# Minibinder mutants against a MarR family regulator

The target was a MarR family DNA-binding transcriptional regulator from Eubacteriales.

Target sequence (possibly a single domain): MREIIAEDLLTFLPAFYKKLMKGISITGISKQQLWLLHLVENYDEKPMSYYSEKMMIPKSNLTSISEKLIQDGLIERVFDPKDRRVILLKITEKGRAFLKECKQKSKQDILKKLEVLDENDIKKLGQLFDELKIIFNKLD

Starting binder, the first template: MKYRVYVGHDFDEDDDEHVVFLLVIIDGKAFFGNLTADFPQLYFPKNVTPEEDRLFMRIAGKVYDFVKENKDLEPDEFKRRLKELVKSLN

The predicted pose of the binder on its target:
């Protein structure tokens, strides 16, 4: 039983999540730009090298990706006070609001996909997720 | 430092792409990846040490290189070679 659960956590759940998110589009920026914005929100005020390493791209590519986000006011460059040659990326309030809007839009698209399920299936899913939350909180 | 590498694989027929789900457990901490040939997404737990960061990035880099190098393989062959890679990483 434990081996089946481990397999489902690695294969079924991620594949199911990807299927739910399929076709959900964020207009105005690329997937790489959106991912950089998420990284800056979660790991604010880090050197540009930090983000390029986490994204597994050359630093020059990160510079290009960040230019659009900076131009749109979603992130900003700040100098590291300890070393002014180092540029840090900082998320703006507009950047946080943009991510919140993207999340709400994605939620609406997911709600549309769930409309194919009847009320009994929705109740079952709700109960399953409630049980999963309880069990997963024990796995710290 | 004790670690274990786990992978899941799916083939997205609409986009003709392999998707690799990566889980690395390092000293009880869970590190995740969602990898395609064009786009790695990596997720880190709280309080990651530099040594844990470097280990996860090394493993994720090898898996990402594999996904890029084998992006055109048929799903069954990709899965077979992916299992061989994971065995070598553990």
């Amino acid at each position: 039983m434990r081996e089946i659960i481990a397999e489902d956590l690695l294969t079924f759940l991620p594949a199911f999540y990807k299927k739910l998110m399929k076709g959900i589009s964020i207009t105005g920026i690329s997937k790489q730009q959106l991912w950089l914005l998420h990284l800056v929100e979660n790991y604010d005020e880090k050197p540009m090298s930090y983000y390029s390493e986490k994204m597994m791209i050359p630093k020059s590519n990160l510079t290009s990706i960040s230019e659009k986000l900076i131009q749109d006011g979603l992130i900003e460059r700040v100098f590291d006070p300890k070393d002014r040659r180092v540029i840090l990326l900082k998320i703006t309030e507009k950047g946080r609001a943009f991510l919140k809007e993207c999340k709400q839009k994605s939620k609406q698209d997911i709600l549309k996909k769930l409309e194919v399920l009847d009320e009994n299936d929705i109740k079952k899913l709700g109960q399953l997720f409630d049980e999963l939350k309880i069990i997963f909180n024990k796995l710290d | 430092m004790k670690y274990r590498v786990y992978v899941g694989h799916d083939f997205d027929e609409d986009d003709d792409e392999h998707v690799v789900f990566l889980l690395v457990i390092i000293d009880g901490k869970a590190f995740f990846g969602n990898l395609t040939a064009d786009f790695p997404q990596l997720y880190f737990p709280k309080n990651v040490t530099p040594e844990e960061d470097r280990l996860f990035m090394r493993i994720a880099g090898k898996v990402y290189d594999f996904v890029k190098e084998n992006k055109d393989l048929e799903p069954d062959e990709f899965k077979r070679r992916l299992k061989e890679l994971v065995k070598s990483l553990n």

All structures and binding outcomes here were predicted by modelling, and none was measured.

1. D15→E left the binder about as potent as the template in predicted binding. Neither aspartate nor the longer glutamate held a steady contact with the target from this loop. Elsewhere, binder Y6 gained packing against target A6, and binder D12 lost its salt bridge to target K22. The template was kept.

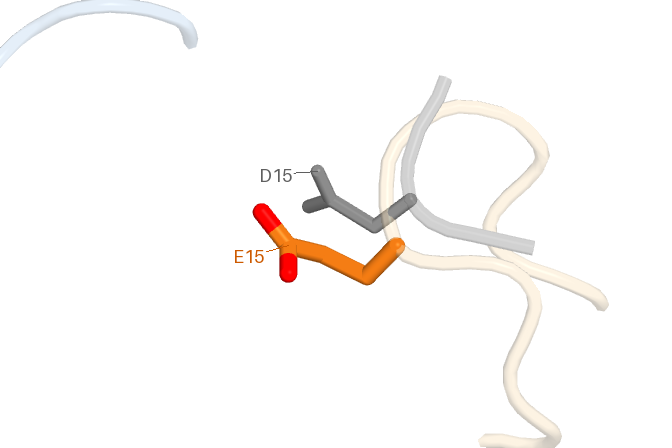
D15→E, with the old side chain gray and the new one orange; target residues, blue in close-ups, were too distant to draw. Dashes in these pictures mark polar contacts in a single prediction; the text goes by what most predictions agree on, which may be fewer bonds.

2. Mutant E17→A. Predicted outcome: essentially no change in affinity. Alanine removed the salt bridge from this strand 2 position to target K18, but binder D10 formed one with the same lysine, which may have compensated. The binder also lost D12's bridge to target K22 and L42's packing on target M56. The mutation was not carried forward.

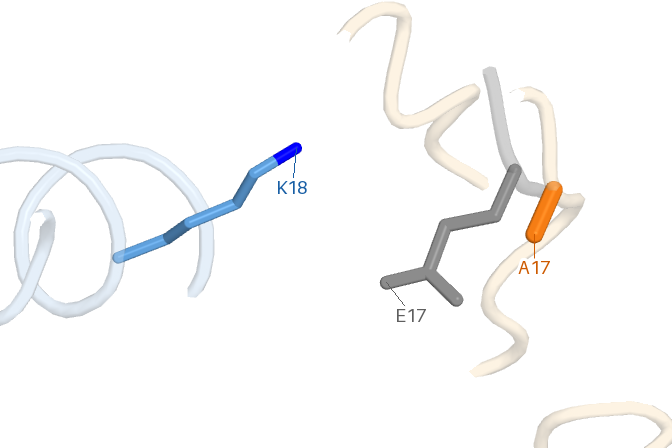
E17→A, shown with target K18.

3. With D14→E, the binder was expected to bind about as strongly as the template, which stayed in place. Either acid lay against target K22 and formed a salt bridge with it, so the loop apparently accommodated an extra methylene group while preserving the charge pair.

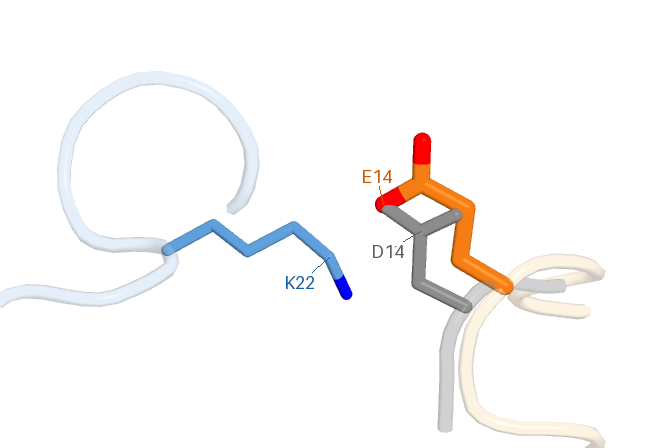
D14→E, shown with target K22.

4. D12→Q amounted to a neutral mutation for predicted binding and was not kept. On strand 1, glutamine still rested against target K18 but, being uncharged, gave up the salt bridges to target K18 and K22. Some packing shifted elsewhere too. The neighbouring binder acids probably made this particular charge dispensable.

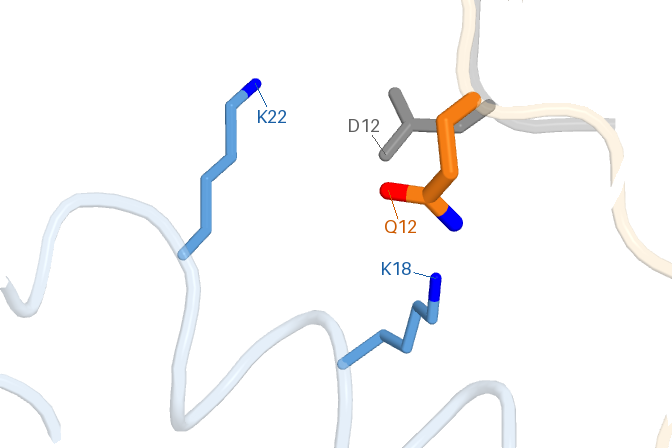
D12→Q, shown with target K18 and K22.

5. Y6→F left the binder's modelled potency level with the template's. Tyrosine on strand 1 had packed against target L10, and phenylalanine reached target A6 as well, while binder D12 lost its bridge to target K22 and binder L42 its contact with target M56. The hydroxyl seemed to matter little, and the template was unchanged.

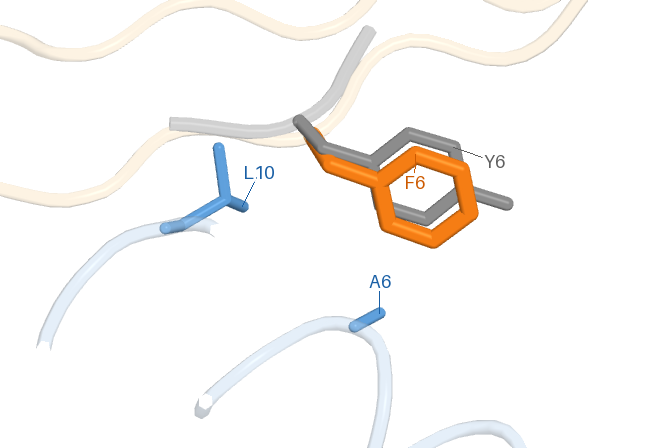
Y6→F, shown with target A6 and L10.

6. Mutant F44→W. Predicted outcome: about the same affinity. The loop phenylalanine had leaned on target K54, and the larger indole kept that contact while extending to target Y43. The added contact brought no evident benefit, and F44 stayed in the template.

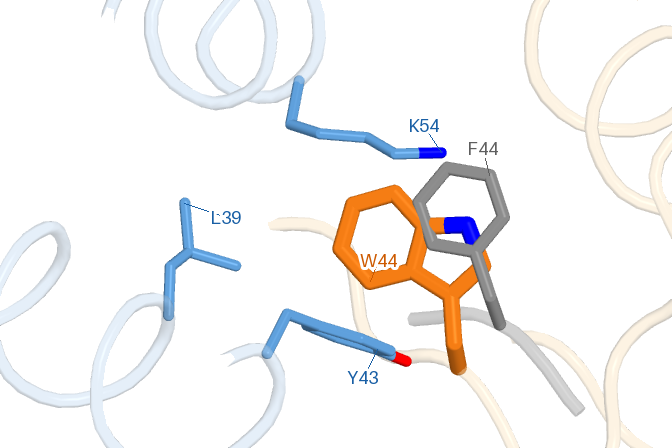
F44→W, shown with target L39, Y43 and K54.

7. With P40→A, the binder was predicted to bind more strongly, and this mutant became the template. Proline on strand 4 had packed against target M56, whereas alanine only grazed target W35, M55 and M56. New packing appeared between binder A60 and target M56, and between binder Y6 and target A6. Alanine's own contacts did not explain the gain. Proline restricts the backbone and suits strands poorly, so its removal may have let the surrounding residues settle better.

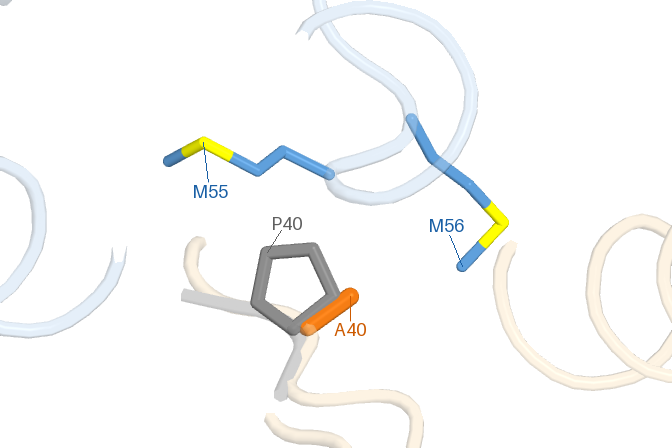
P40→A, shown with target M55 and M56.

8. H9→S together with F21→E counted as neutral for predicted binding, and neither was adopted. On strand 1, serine lost the histidine's faint contact with target T11. On strand 2, glutamate lay against target L10 and P14 as phenylalanine had, suggesting that an aromatic ring was not essential there, although the two mutations could have offset each other.

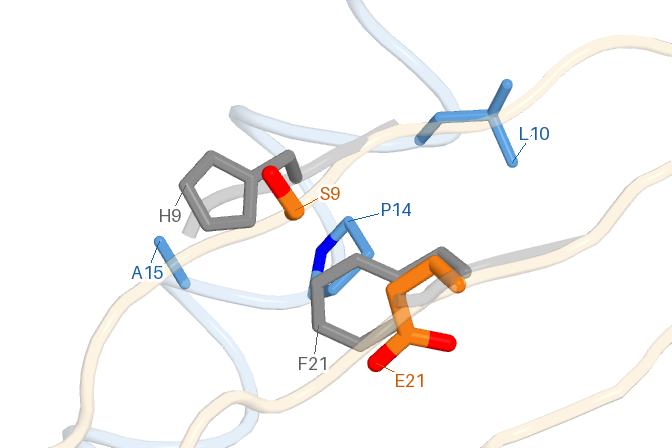
H9→S and F21→E, shown with target L10, P14 and A15.

9. F21→N made the binder more potent than the template in predicted binding and was carried forward. Asparagine kept the packing against target L10 and P14 and added a hydrogen bond to the backbone of L10. Binder D15 also gained salt bridges to target K18 and K22, while binder Y6 lost contact with target A6. A short amide able to pair with the target's main chain plausibly suited this spot better than a nonpolar ring.

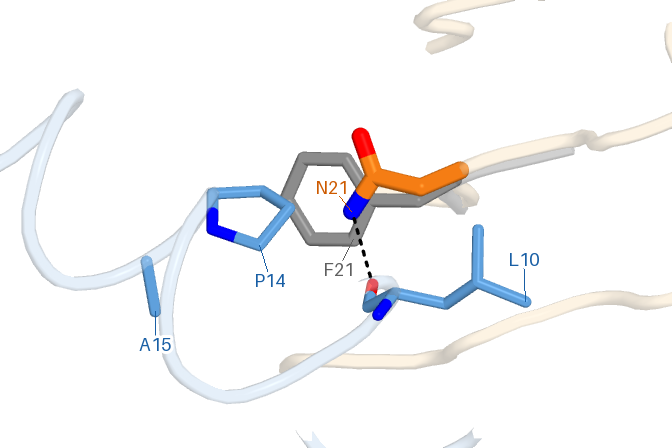
F21→N, shown with target L10, P14 and A15.

10. Mutant F39→D. Predicted outcome: loss of affinity. Phenylalanine on strand 4 had covered target K31, Q32 and W35, and aspartate exchanged all that packing for a salt bridge to K31. The charge pair was probably a poor substitute for nonpolar contact with the tryptophan ring and the neighbouring aliphatic stems. The template retained F39.

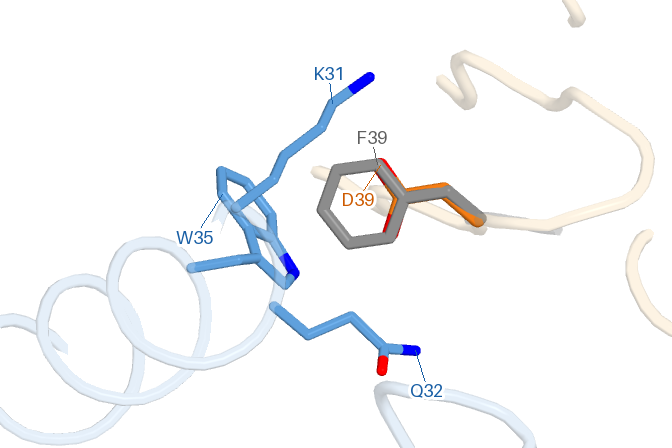
F39→D, shown with target K31, Q32 and W35.

11. With D14→W and E17→Q together, the binder was expected to bind less strongly, so both were dropped. Tryptophan lay against target K22 in place of the aspartate's salt bridge, and glutamine lost the glutamate's bridge to target K18. Binder D12 also lost its bridge to K22, and binder D15 its bridges to both lysines. This broad loss of charge pairing was a likely cause, though neither mutation could be blamed alone.

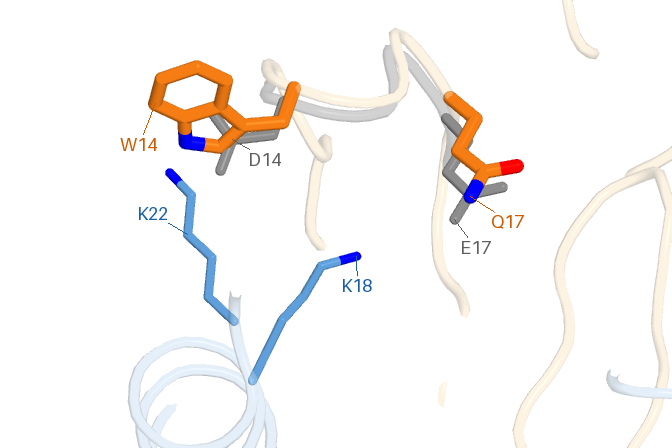
D14→W and E17→Q, shown with target K18 and K22.

12. N21→E was a downgrade to predicted binding, and the template kept N21. Glutamate still packed against target L10 and P14, but the backbone hydrogen bond disappeared, as did the bridges from binder D15 to target K18 and K22 and from binder D12 to K22. Unlike an amide, a charged carboxylate cannot donate a hydrogen bond. The result supported the inference that asparagine offered more than packing.

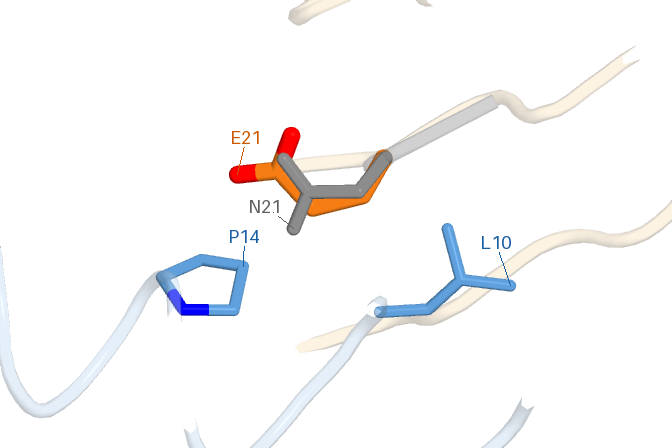
N21→E, shown with target L10 and P14.

13. D10→F combined with F39→L rendered the binder more potent in modelled binding, and the double mutant became the template. On strand 1, aspartate had only brushed target A15, whereas phenylalanine spread across target P14, A15 and K18. Leucine at position 39 preserved the packing against target K31, Q32 and W35, and binder D38 gained a backbone hydrogen bond to target Q32. The new nonpolar contact at position 10 may have helped, but neither mutation was tested alone, so the credit belonged to the pair.

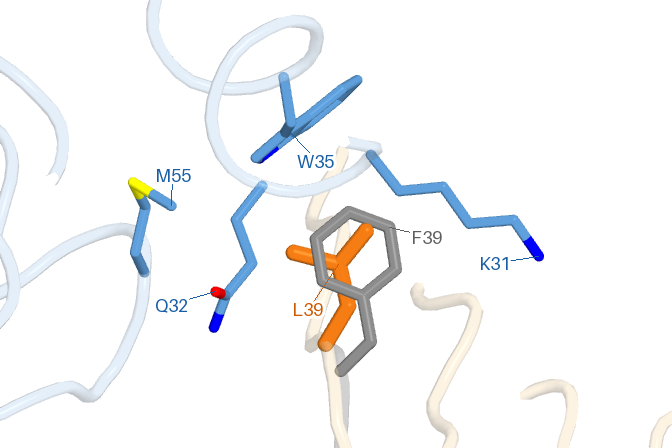
F39→L, shown with target K31, Q32, W35 and M55.

14. Mutant H9→N. Predicted outcome: no appreciable change in affinity. Histidine and asparagine each made only glancing contact with target L10 and T11, consistent with a strand 1 position at the margin of the interface. The template kept H9.

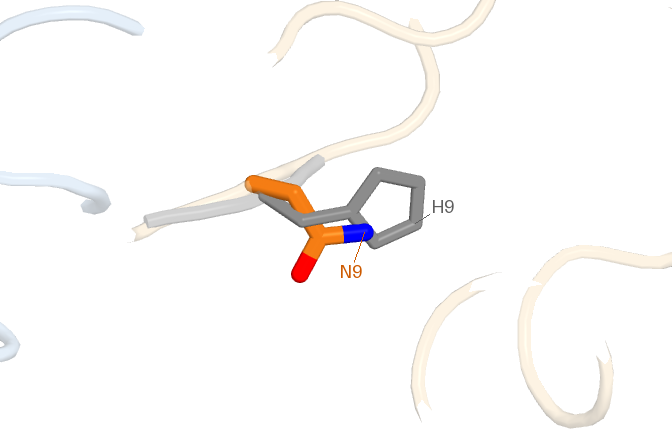
H9→N, with no target residue near enough to draw.

15. With G61→K, the binder was predicted to bind about as strongly as before, and the template stood. Glycine and lysine alike just skimmed target M56 from helix 1. The long side chain presumably found room away from the interface.

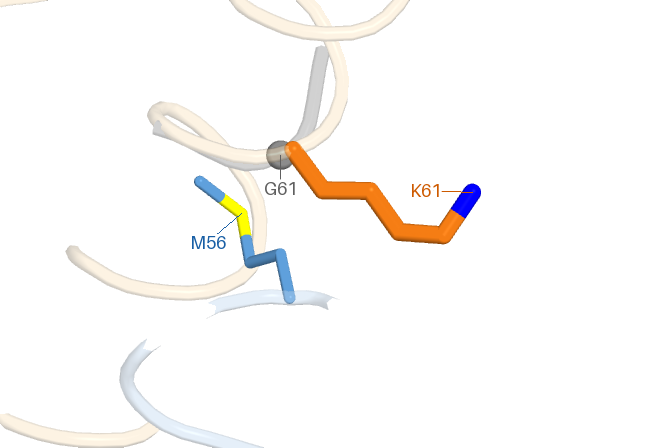
G61→K, shown with target M56.

16. A60→Y was a severe downgrade to predicted binding and was discarded. Alanine on helix 1 had sat directly against target M56. The tyrosine mutant could not be placed reliably on the target, so its contacts were unknown. A likely explanation was that the ring overfilled a space suited to a methyl group.

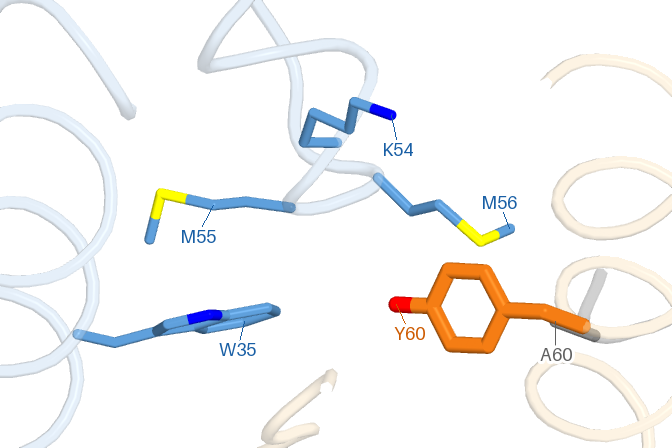
A60→Y, shown with target W35, K54, M55 and M56.

17. A60→F made the binder far less potent than the template in predicted binding and was also discarded. With alanine no longer at the contact with target M56, the modelled complex was again too uncertain to interpret. Since phenylalanine lacks tyrosine's hydroxyl, their shared bulk was the more probable problem.

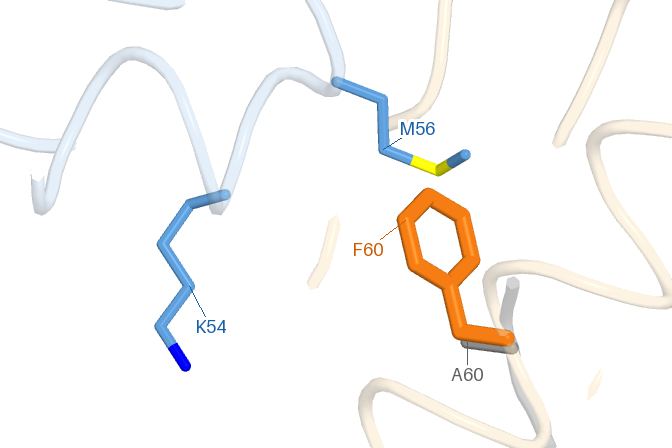
A60→F, shown with target K54 and M56.

The best design overall was mutant 13, which carried D10→F, F21→N, F39→L and P40→A. It was predicted to bind far better than the starting binder, and its interface was modelled with confidence.

Final sequence: MKYRVYVGHFFDEDDDEHVVNLLVIIDGKAFFGNLTADLAQLYFPKNVTPEEDRLFMRIAGKVYDFVKENKDLEPDEFKRRLKELVKSLN

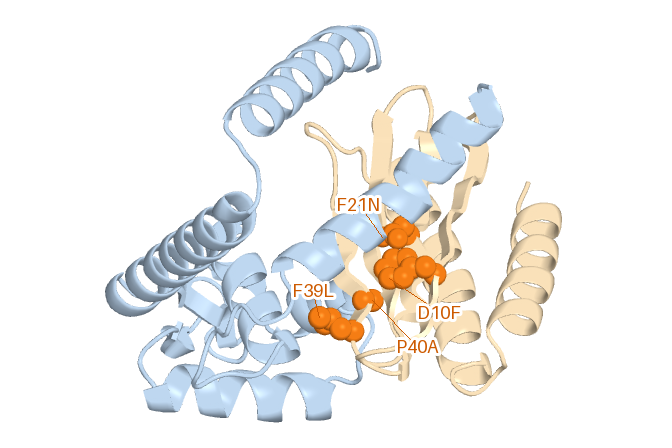
The final complex, with the target pale blue, the binder pale orange and the side chains that differ from the start as orange spheres.

Along the target helix bearing L10, P14, A15 and K18, the predictions favored nonpolar packing from binder F10, V19 and L23, together with a short amide, N21, hydrogen bonded to the target backbone. For target K18 and K22, they favored a cluster of acids at binder positions 12, 14, 15 and 17. Removing the charge at 12 or 17 alone was tolerated, but replacing 14 and 17 together with tryptophan and glutamine lowered predicted affinity.

Around target K31, Q32 and W35, the predictions favored a hydrophobic residue such as leucine or phenylalanine at binder position 39, with binder Q41 and Y43 also against W35 and binder D38 making a backbone hydrogen bond to Q32. Target M56 was met by binder L42, M57, A60 and Y64, and target K54 by binder F44, M57 and the acid D53. Nearby, alanine was preferred to proline at binder position 40, while the substitutions tried at 6, 9, 44 and 61 made little difference. The changes to avoid, on these predictions, were glutamate in place of N21, aspartate at 39, a broad loss of the acidic cluster's salt bridges and, above all, an aromatic ring in place of the small side chain at 60.